# Reading a nanobody interface with ribosomal protein uL16c

The target is large ribosomal subunit protein uL16c from Euglena longa, possibly a single domain of it: MLKPKKTKFHKYHRGKIKGKIYDNVNFGEFALQSLEFGWITSKQIEAIRKVITRYSKKGGKLWIRIFPDKPITFRPAETRMGSGKGNVEYWVAVIKPGKIICEISGIPNSISKYCLKIAGYKLPVKTKILYKN

The starting binder is a 123-residue nanobody: QVQLVESGGGLAKPGGSLRLSCVATGTSFRIIAAGWYRQAPGKDRELVAEIFSDGSTDYADSVKGRFTISRDDAKNAVYLQMSDLKSEDTAVYYCNIAVLYLSGYSGDPGEYWGQGTRVTVSS

Structure prediction before any mutation:
């Protein structure tokens, strides 16, 4: 499961997401790009890795372009506690429209499109497939 | 191995219609993606239409509303219905099929190309 080994930030929830970003395919032949704002959990990132790895066993490469560096905390509901702090329950990548989520290479074109399509269905944001040609 | 048999090309007049067929044969497999590409003289091969196992389709802008891709899984066949043909549709058309093999294994992918079918649109 992809997550930071040490946090750059502890509990951080400020961050009104404004505007879209301009991002380019840098490494691969095909890419999956987000069309909207969202949070993508480390579990969801692992899900797309597993899908793509299944189809890339014979020389394909995968680049994950997002990192789940935002901790999401959970406050206990049942007790009146003095601390008020919650525990980190999971990690998310904060995504703006236009952000490339992942890139692949070394996989035949129609198979690349298929596996990225399936990977997109595992994400909570609308996506599209980009390719250099 | 999967083998592709293409048919349905030839000469047409502007405004006419042709139906391209691509039939895949071989050992137990499932078509996960299929498409038609074309290459006109002096140009790069371009996607014309594609269809995925979930039924979703994609078309080049130049053929939207004129061409329709479809599949028949019982026959392992993919079709391109070409209507309102124009001279700029003249090209060699290639079938492209991606499969998963089903032989007791959870699916190894394969991609296959047809040898090409010429379509000529001229008055």
């Amino acid at each position: 499961m992809l997550k930071p080994k040490k946090t750059k930030f502890h509990k951080y929830h400020r961050g009104k997401i404004k505007g879209k970003i301009y991002d380019n395919v840098n490494f691969g032949e095909f890419a999956l790009q987000s069309l909207e704002f969202g949070w993508i959990t480390s579990k969801q990132i692992e899900a797309i890795r597993k899908v793509i790895t299944r189809y890339s066993k014979k020389g394909g490469k995968l680049w994950i372009r997002i990192f789940p560096d935002k901790p999401i905390t959970f406050r206990p509901a049942e007790t009146r506690m003095g601390s008020g702090k919650g525990n980190v329950e999971y990690w998310v990548a904060v995504i703006k429209p236009g952000k490339i989520i992942c890139e692949i290479s070394g996989i035949p074109n129609s198979i690349s499109k298929y596996c990225l399509k399936i990977a997109g269905y595992k994400l909570p944001v609308k996506t599209k497939i980009l390719y250099k040609n | 191995q999967v083998q592709l048999v293409e048919s349905g090309g030839g000469l047409a007049k502007p405004g006419g219609s042709l139906r391209l067929s691509c039939v895949a044969t071989g050992t137990s497999f499932r078509i996960i993606a299929a498409g038609w590409y074309r290459q006109a003289p002096g140009k790069d091969r371009e996607l014309v239409a594609e269809i995925f196992s979930d039924g979703s389709t994609d078309y080049a802008d130049s053929v939207k509303g004129r061409f329709t891709i479809s599949r028949d899984d019982a026959k392992n066949a993919v079709y391109l219905q070409m209507s309102d043909l124009k001279s700029e549709d003249t090209a060699v058309y290639y079938c492209n099929i991606a499969v998963l093999y089903l032989s007791g294994y959870s699916g190894d992918p394969g991609e296959y190309w047809g040898q090409g079918t010429r379509v000529t649109v001229s008055s």

The site is mostly helical. Target S110, I111, K113, Y114, K117, I118 and Y121 lie along one helix, with P108 just before it and R54, Y55 and K57 nearby. At the start, the nanobody's CDR2 meets K113 and K117 with acidic side chains, CDR1 rests against Y114, and CDR3 covers the region around S110.

All structures and binding effects here are model predictions, and experiments could disagree. Numbering is sequential along each chain, not by an antibody scheme. Mutations are always in the binder, and each mutant is made from and compared with the current lead, the best design so far.

## 1. F52Y

F52, in CDR2, lies against target K113, Y114 and K117. With tyrosine here, predicted binding is reduced. The ring keeps Y114 and K117 but loses K113, perhaps shifting to accommodate its hydroxyl.

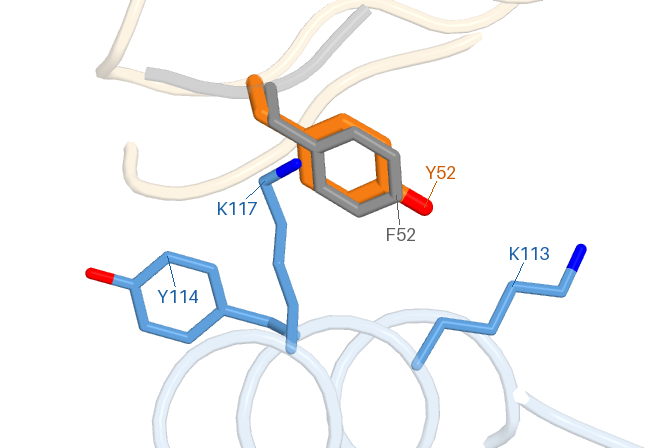
F52Y beside target K113, Y114 and K117, with the old side chain gray, the new one orange and target residues blue. Throughout, dashed lines are the polar contacts of just the one model drawn; a bond that most other predictions lack is treated as absent in the text.

## 2. G110V

Binder G110, in CDR3, only grazes target I111. The valine mutant is far less likely to bind, by the model, and cannot be placed reliably on the target. The loop may need glycine's small size or backbone freedom.

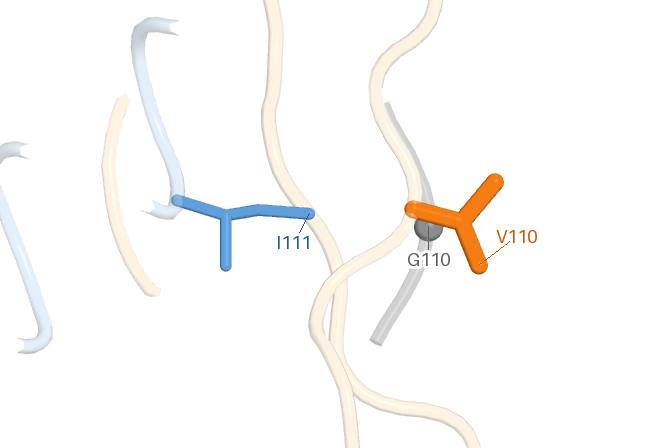
G110V laid onto the earlier design's pose, near target I111.

## 3. A98G

A98, in CDR3, lightly touches target S110 and I111. Removing its methyl group improves the modelled interface, and this mutant becomes the current lead.

Glycine makes the same light contacts, but its surroundings change. Binder A33 now meets target S110, S53 hydrogen-bonds to target Y114, and L100 replaces binder P109 against target Y55, while binder N96 loses its hydrogen bond to S110. The smaller residue probably lets the loops settle differently.

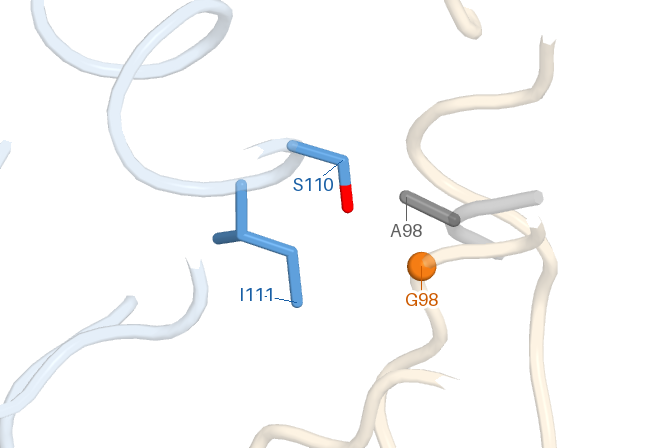
A98G next to target S110 and I111.

## 4. G98D

Aspartate replaces the new glycine at the edge of target S110 and I111. Predicted binding is sharply reduced, and no dependable docking emerges. A carboxylate here is probably both crowded and costly to strip of water.

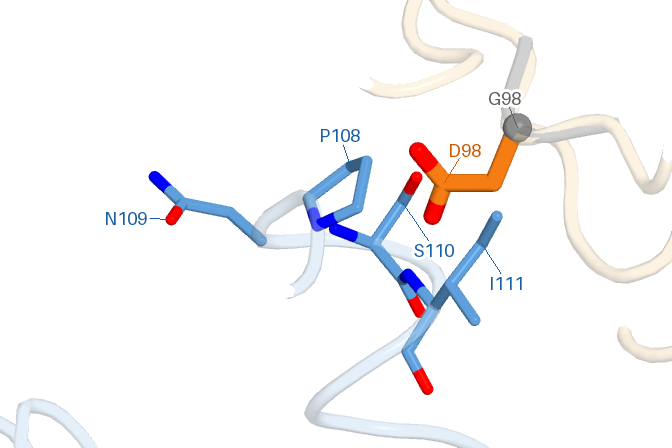
G98D laid onto the earlier design's pose, with target P108, N109, S110 and I111.

## 5. F52W

Tryptophan enlarges the binder ring that spans target K113, Y114 and K117. This mutant is expected to be a much weaker binder. It retains Y114 and K117 without K113, suggesting that the larger ring fits awkwardly.

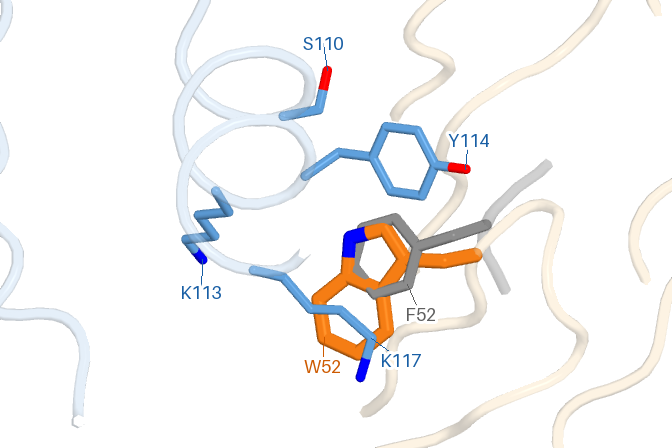
F52W among target S110, K113, Y114 and K117.

## 6. P109V

In the current lead, binder P109 of CDR3 rests against target P108. Valine improves predicted binding and is carried forward. It reaches target Y55 and I111 as well as P108, and binder G107 gains a backbone-to-backbone hydrogen bond with target R54. The branched side chain likely suits this hydrophobic patch, and losing the proline ring may free the loop.

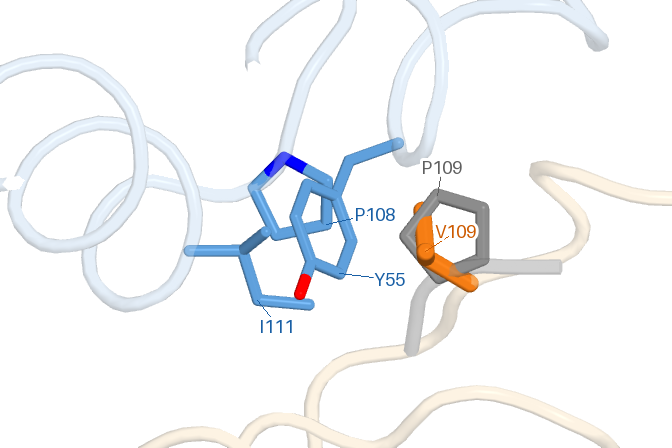
P109V with target Y55, P108 and I111.

## 7. G98H

Histidine takes the place of binder G98, which skims target S110 and I111. By the model, binding becomes far less likely, and the nanobody's placement is uncertain. Since glycine outranks alanine, and both aspartate and histidine fare badly, lack of space is the simplest explanation.

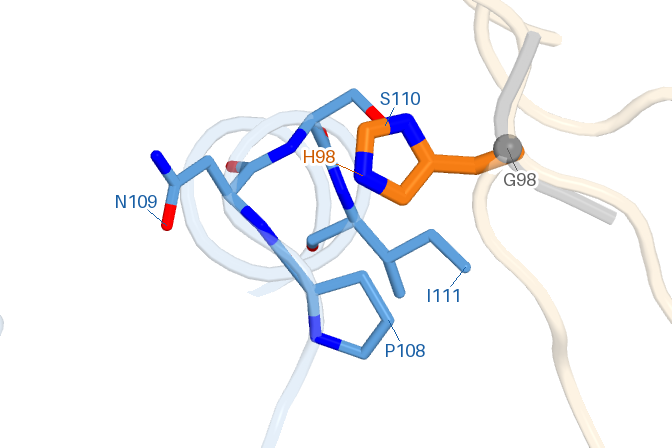
G98H laid onto the earlier design's pose, with target P108, N109, S110 and I111.

## 8. I32L/D54E

In the current lead, I32 of CDR1 contacts target Y55 and Y114, and D54 of CDR2 lies against Y114. The double mutant is expected to be a stronger binder and becomes the current lead.

L32 keeps both tyrosines and adds target I111. Binder E54, a methylene longer than aspartate, lies along target I118 and Y121 and hydrogen-bonds to Y121. Either better reach could explain the gain, and neither mutation is tested alone.

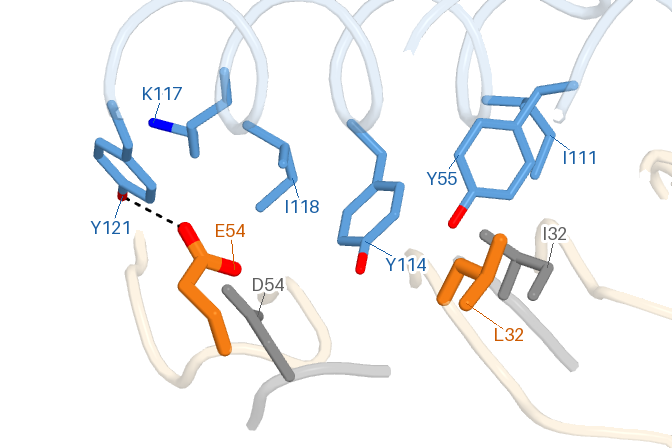
I32L/D54E with target Y55, I111, Y114, K117, I118 and Y121.

## 9. F52W

Tryptophan is tried on the new lead, where binder F52 still covers target K113, Y114 and K117. The modelled interface deteriorates. This time the ring keeps all these partners, but binder E54 loses target I118. The extra bulk may disturb neighbouring residues even when the ring's own contacts survive.

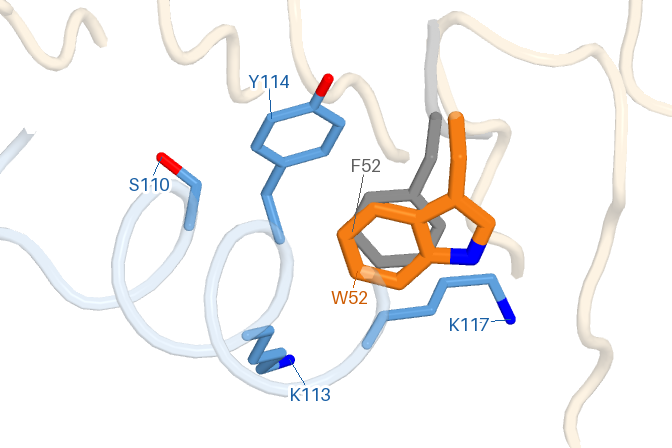
F52W among target S110, K113, Y114 and K117.

## 10. S53R

S53, in CDR2, hydrogen-bonds to target Y114. Arginine leaves predicted binding essentially unchanged, so serine stays. The long side chain lies against Y114, which may compensate for the lost hydrogen bond.

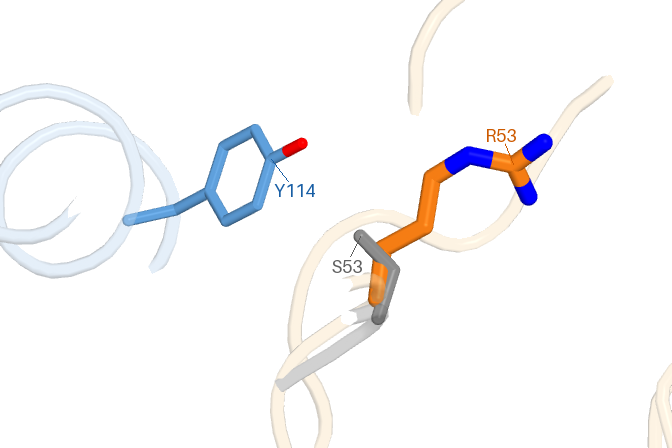
S53R beside target Y114.

## 11. Y105P

Y105, in CDR3, just brushes target K57. The proline mutant is about as likely to bind, by the model, and is not kept. Proline has no lasting target contact, so the tyrosine probably contributes little.

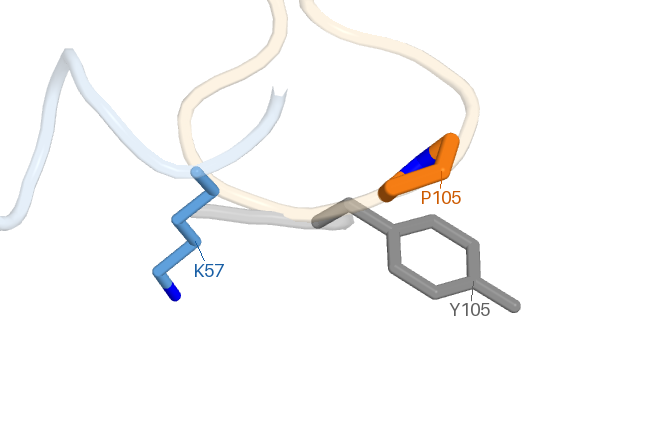
Y105P near target K57.

## 12. G104S/Y105P

Binder G104 has no regular partner on the target, and Y105 only grazes target K57. Changing both makes no clear difference to predicted binding, and the current lead stands. Neither new residue holds a contact, consistent with this part of CDR3 lying outside the main interface.

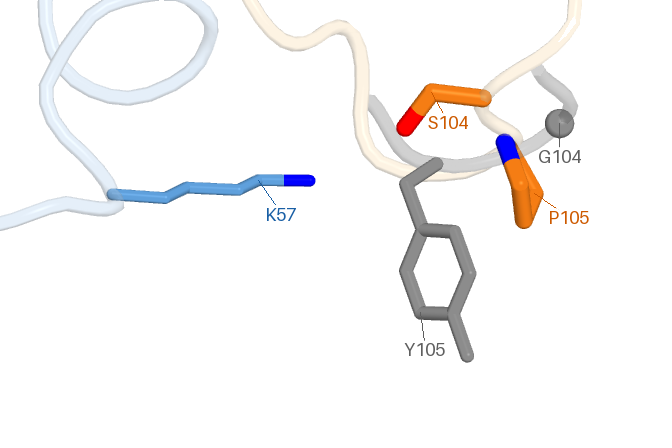
G104S/Y105P near target K57.

## 13. F52I/S106N

Binder F52 spans target K113, Y114 and K117, while S106 of CDR3 lightly touches target R54 and K57. The pair is expected to give a weaker binder.

I52 loses K113, binder S53 loses its hydrogen bond to Y114, and binder E54 parts from target Y121, although binder E111 gains packing against target S110. N106 touches as lightly as serine did. These losses in CDR2 suggest the missing ring is responsible, but the mutations are not separated.

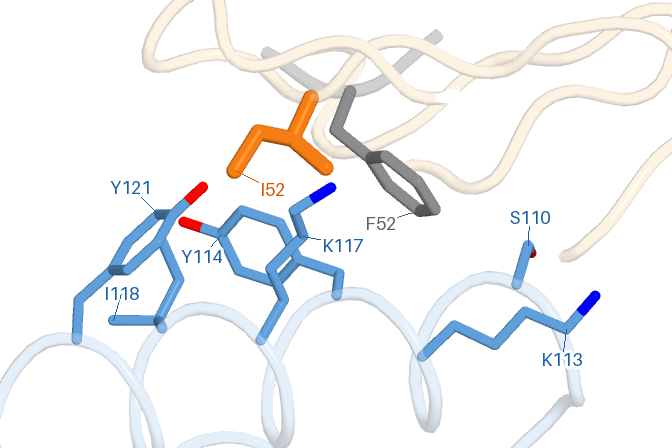
F52I with target S110, K113, Y114, K117, I118 and Y121.

## 14. S53R/S106D

Binder S53 hydrogen-bonds to target Y114, and S106 skims target R54 and K57. The modelled interface holds about level, and neither mutation is kept. R53 again leans on Y114, while D106 rests against K57 without forming a salt bridge. Placing an acid near a lysine does not guarantee a gain.

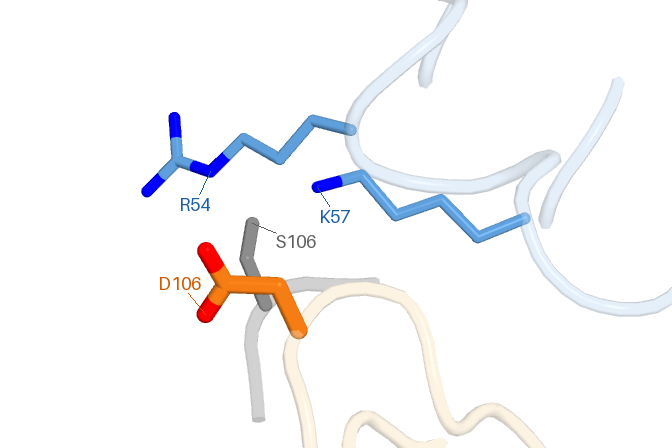
S106D near target R54 and K57.

## 15. G107Q

G107, in CDR3, makes a backbone hydrogen bond with target R54. With glutamine, predicted binding is about unchanged, and glycine stays. Q107 hydrogen-bonds to target K57 instead, apparently an even trade.

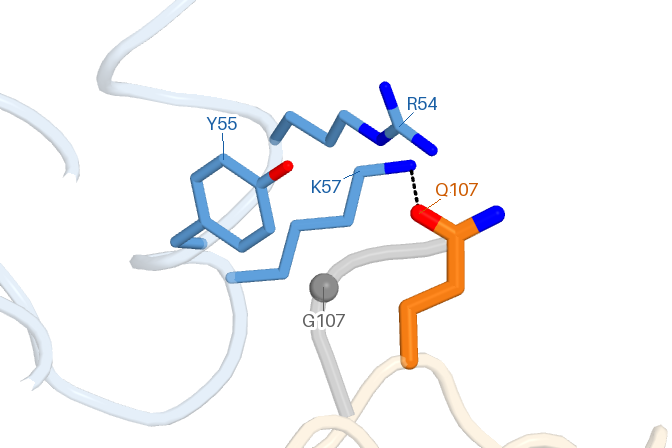
G107Q with target R54, Y55 and K57.

## 16. L32I/A33H

In CDR1, L32 contacts target Y55, I111 and Y114, and A33 sits against target S110. This mutant is less likely to bind, by the model.

I32 keeps only Y114, while H33 hydrogen-bonds to S110 and presses against it and target K113. Binder Y37 and N96 gain hydrogen bonds to target N109, as does binder S56 to target K117. However, binder S53 loses its bond to Y114, and E54 no longer lies along target I118 and Y121. The new polar contacts seem not to repay the lost packing, though neither mutation can be singled out.

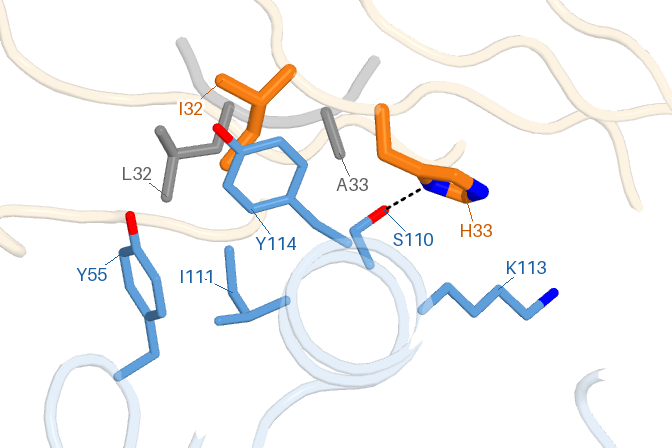
L32I/A33H with target Y55, S110, I111, K113 and Y114.

## 17. S106W/D108E

In CDR3, S106 grazes target R54 and K57, and D108 grazes K57. Predicted binding stays much the same, so the current lead is retained. Even tryptophan touches R54 and K57 only lightly, and binder E108 just reaches target K58. Both positions probably face mostly solvent.

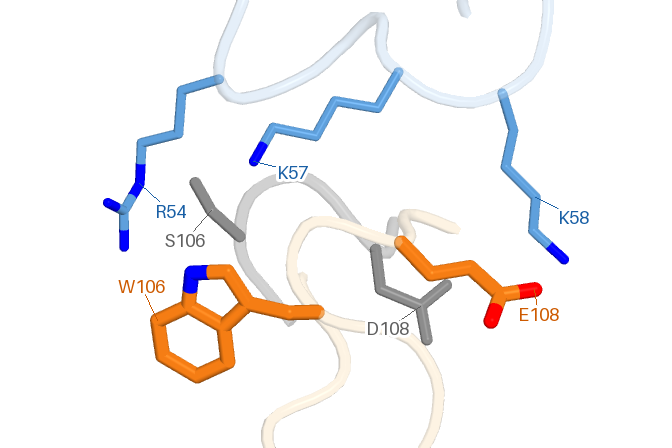
S106W/D108E near target R54, K57 and K58.

## What the target wants

The best design carries I32L/D54E/A98G/P109V. It has a confidently modelled interface and is expected to be a much stronger binder than the starting nanobody.

Its sequence is: QVQLVESGGGLAKPGGSLRLSCVATGTSFRILAAGWYRQAPGKDRELVAEIFSEGSTDYADSVKGRFTISRDDAKNAVYLQMSDLKSEDTAVYYCNIGVLYLSGYSGDVGEYWGQGTRVTVSS

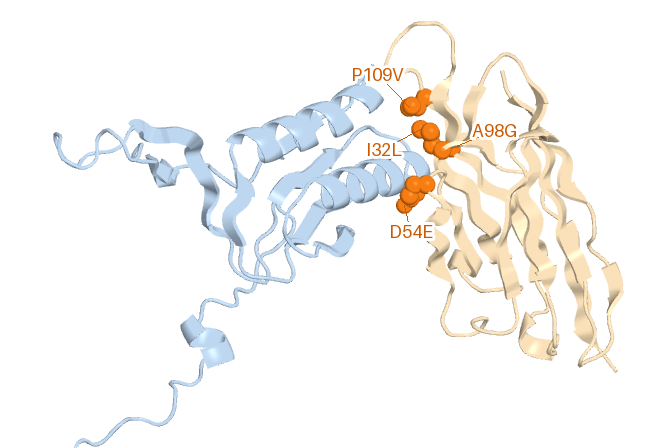
The final complex, with the target pale blue, the binder pale orange and side chains that differ from the start as orange spheres.

The predictions favor aliphatic side chains, binder L32, L100 and V109, around the hydrophobic patch of target Y55, P108, I111 and Y114. Across target K113, Y114 and K117, they favor phenylalanine at binder position 52, with E54 beside it reaching target I118 and Y121.

Polar contacts frame this packing. Binder E50 and Y37 engage target K113, D58 forms a salt bridge with K117, and E111 hydrogen-bonds to target S110, though these binder positions are never varied.

The predictions also favor glycine at binder positions 98 and 110. Avoid bulk there, and avoid replacing F52 or trading packing for hydrogen bonds around positions 32 and 33. Binder positions 53 and 104 to 108 tolerate the substitutions tried, but offer no predicted gain.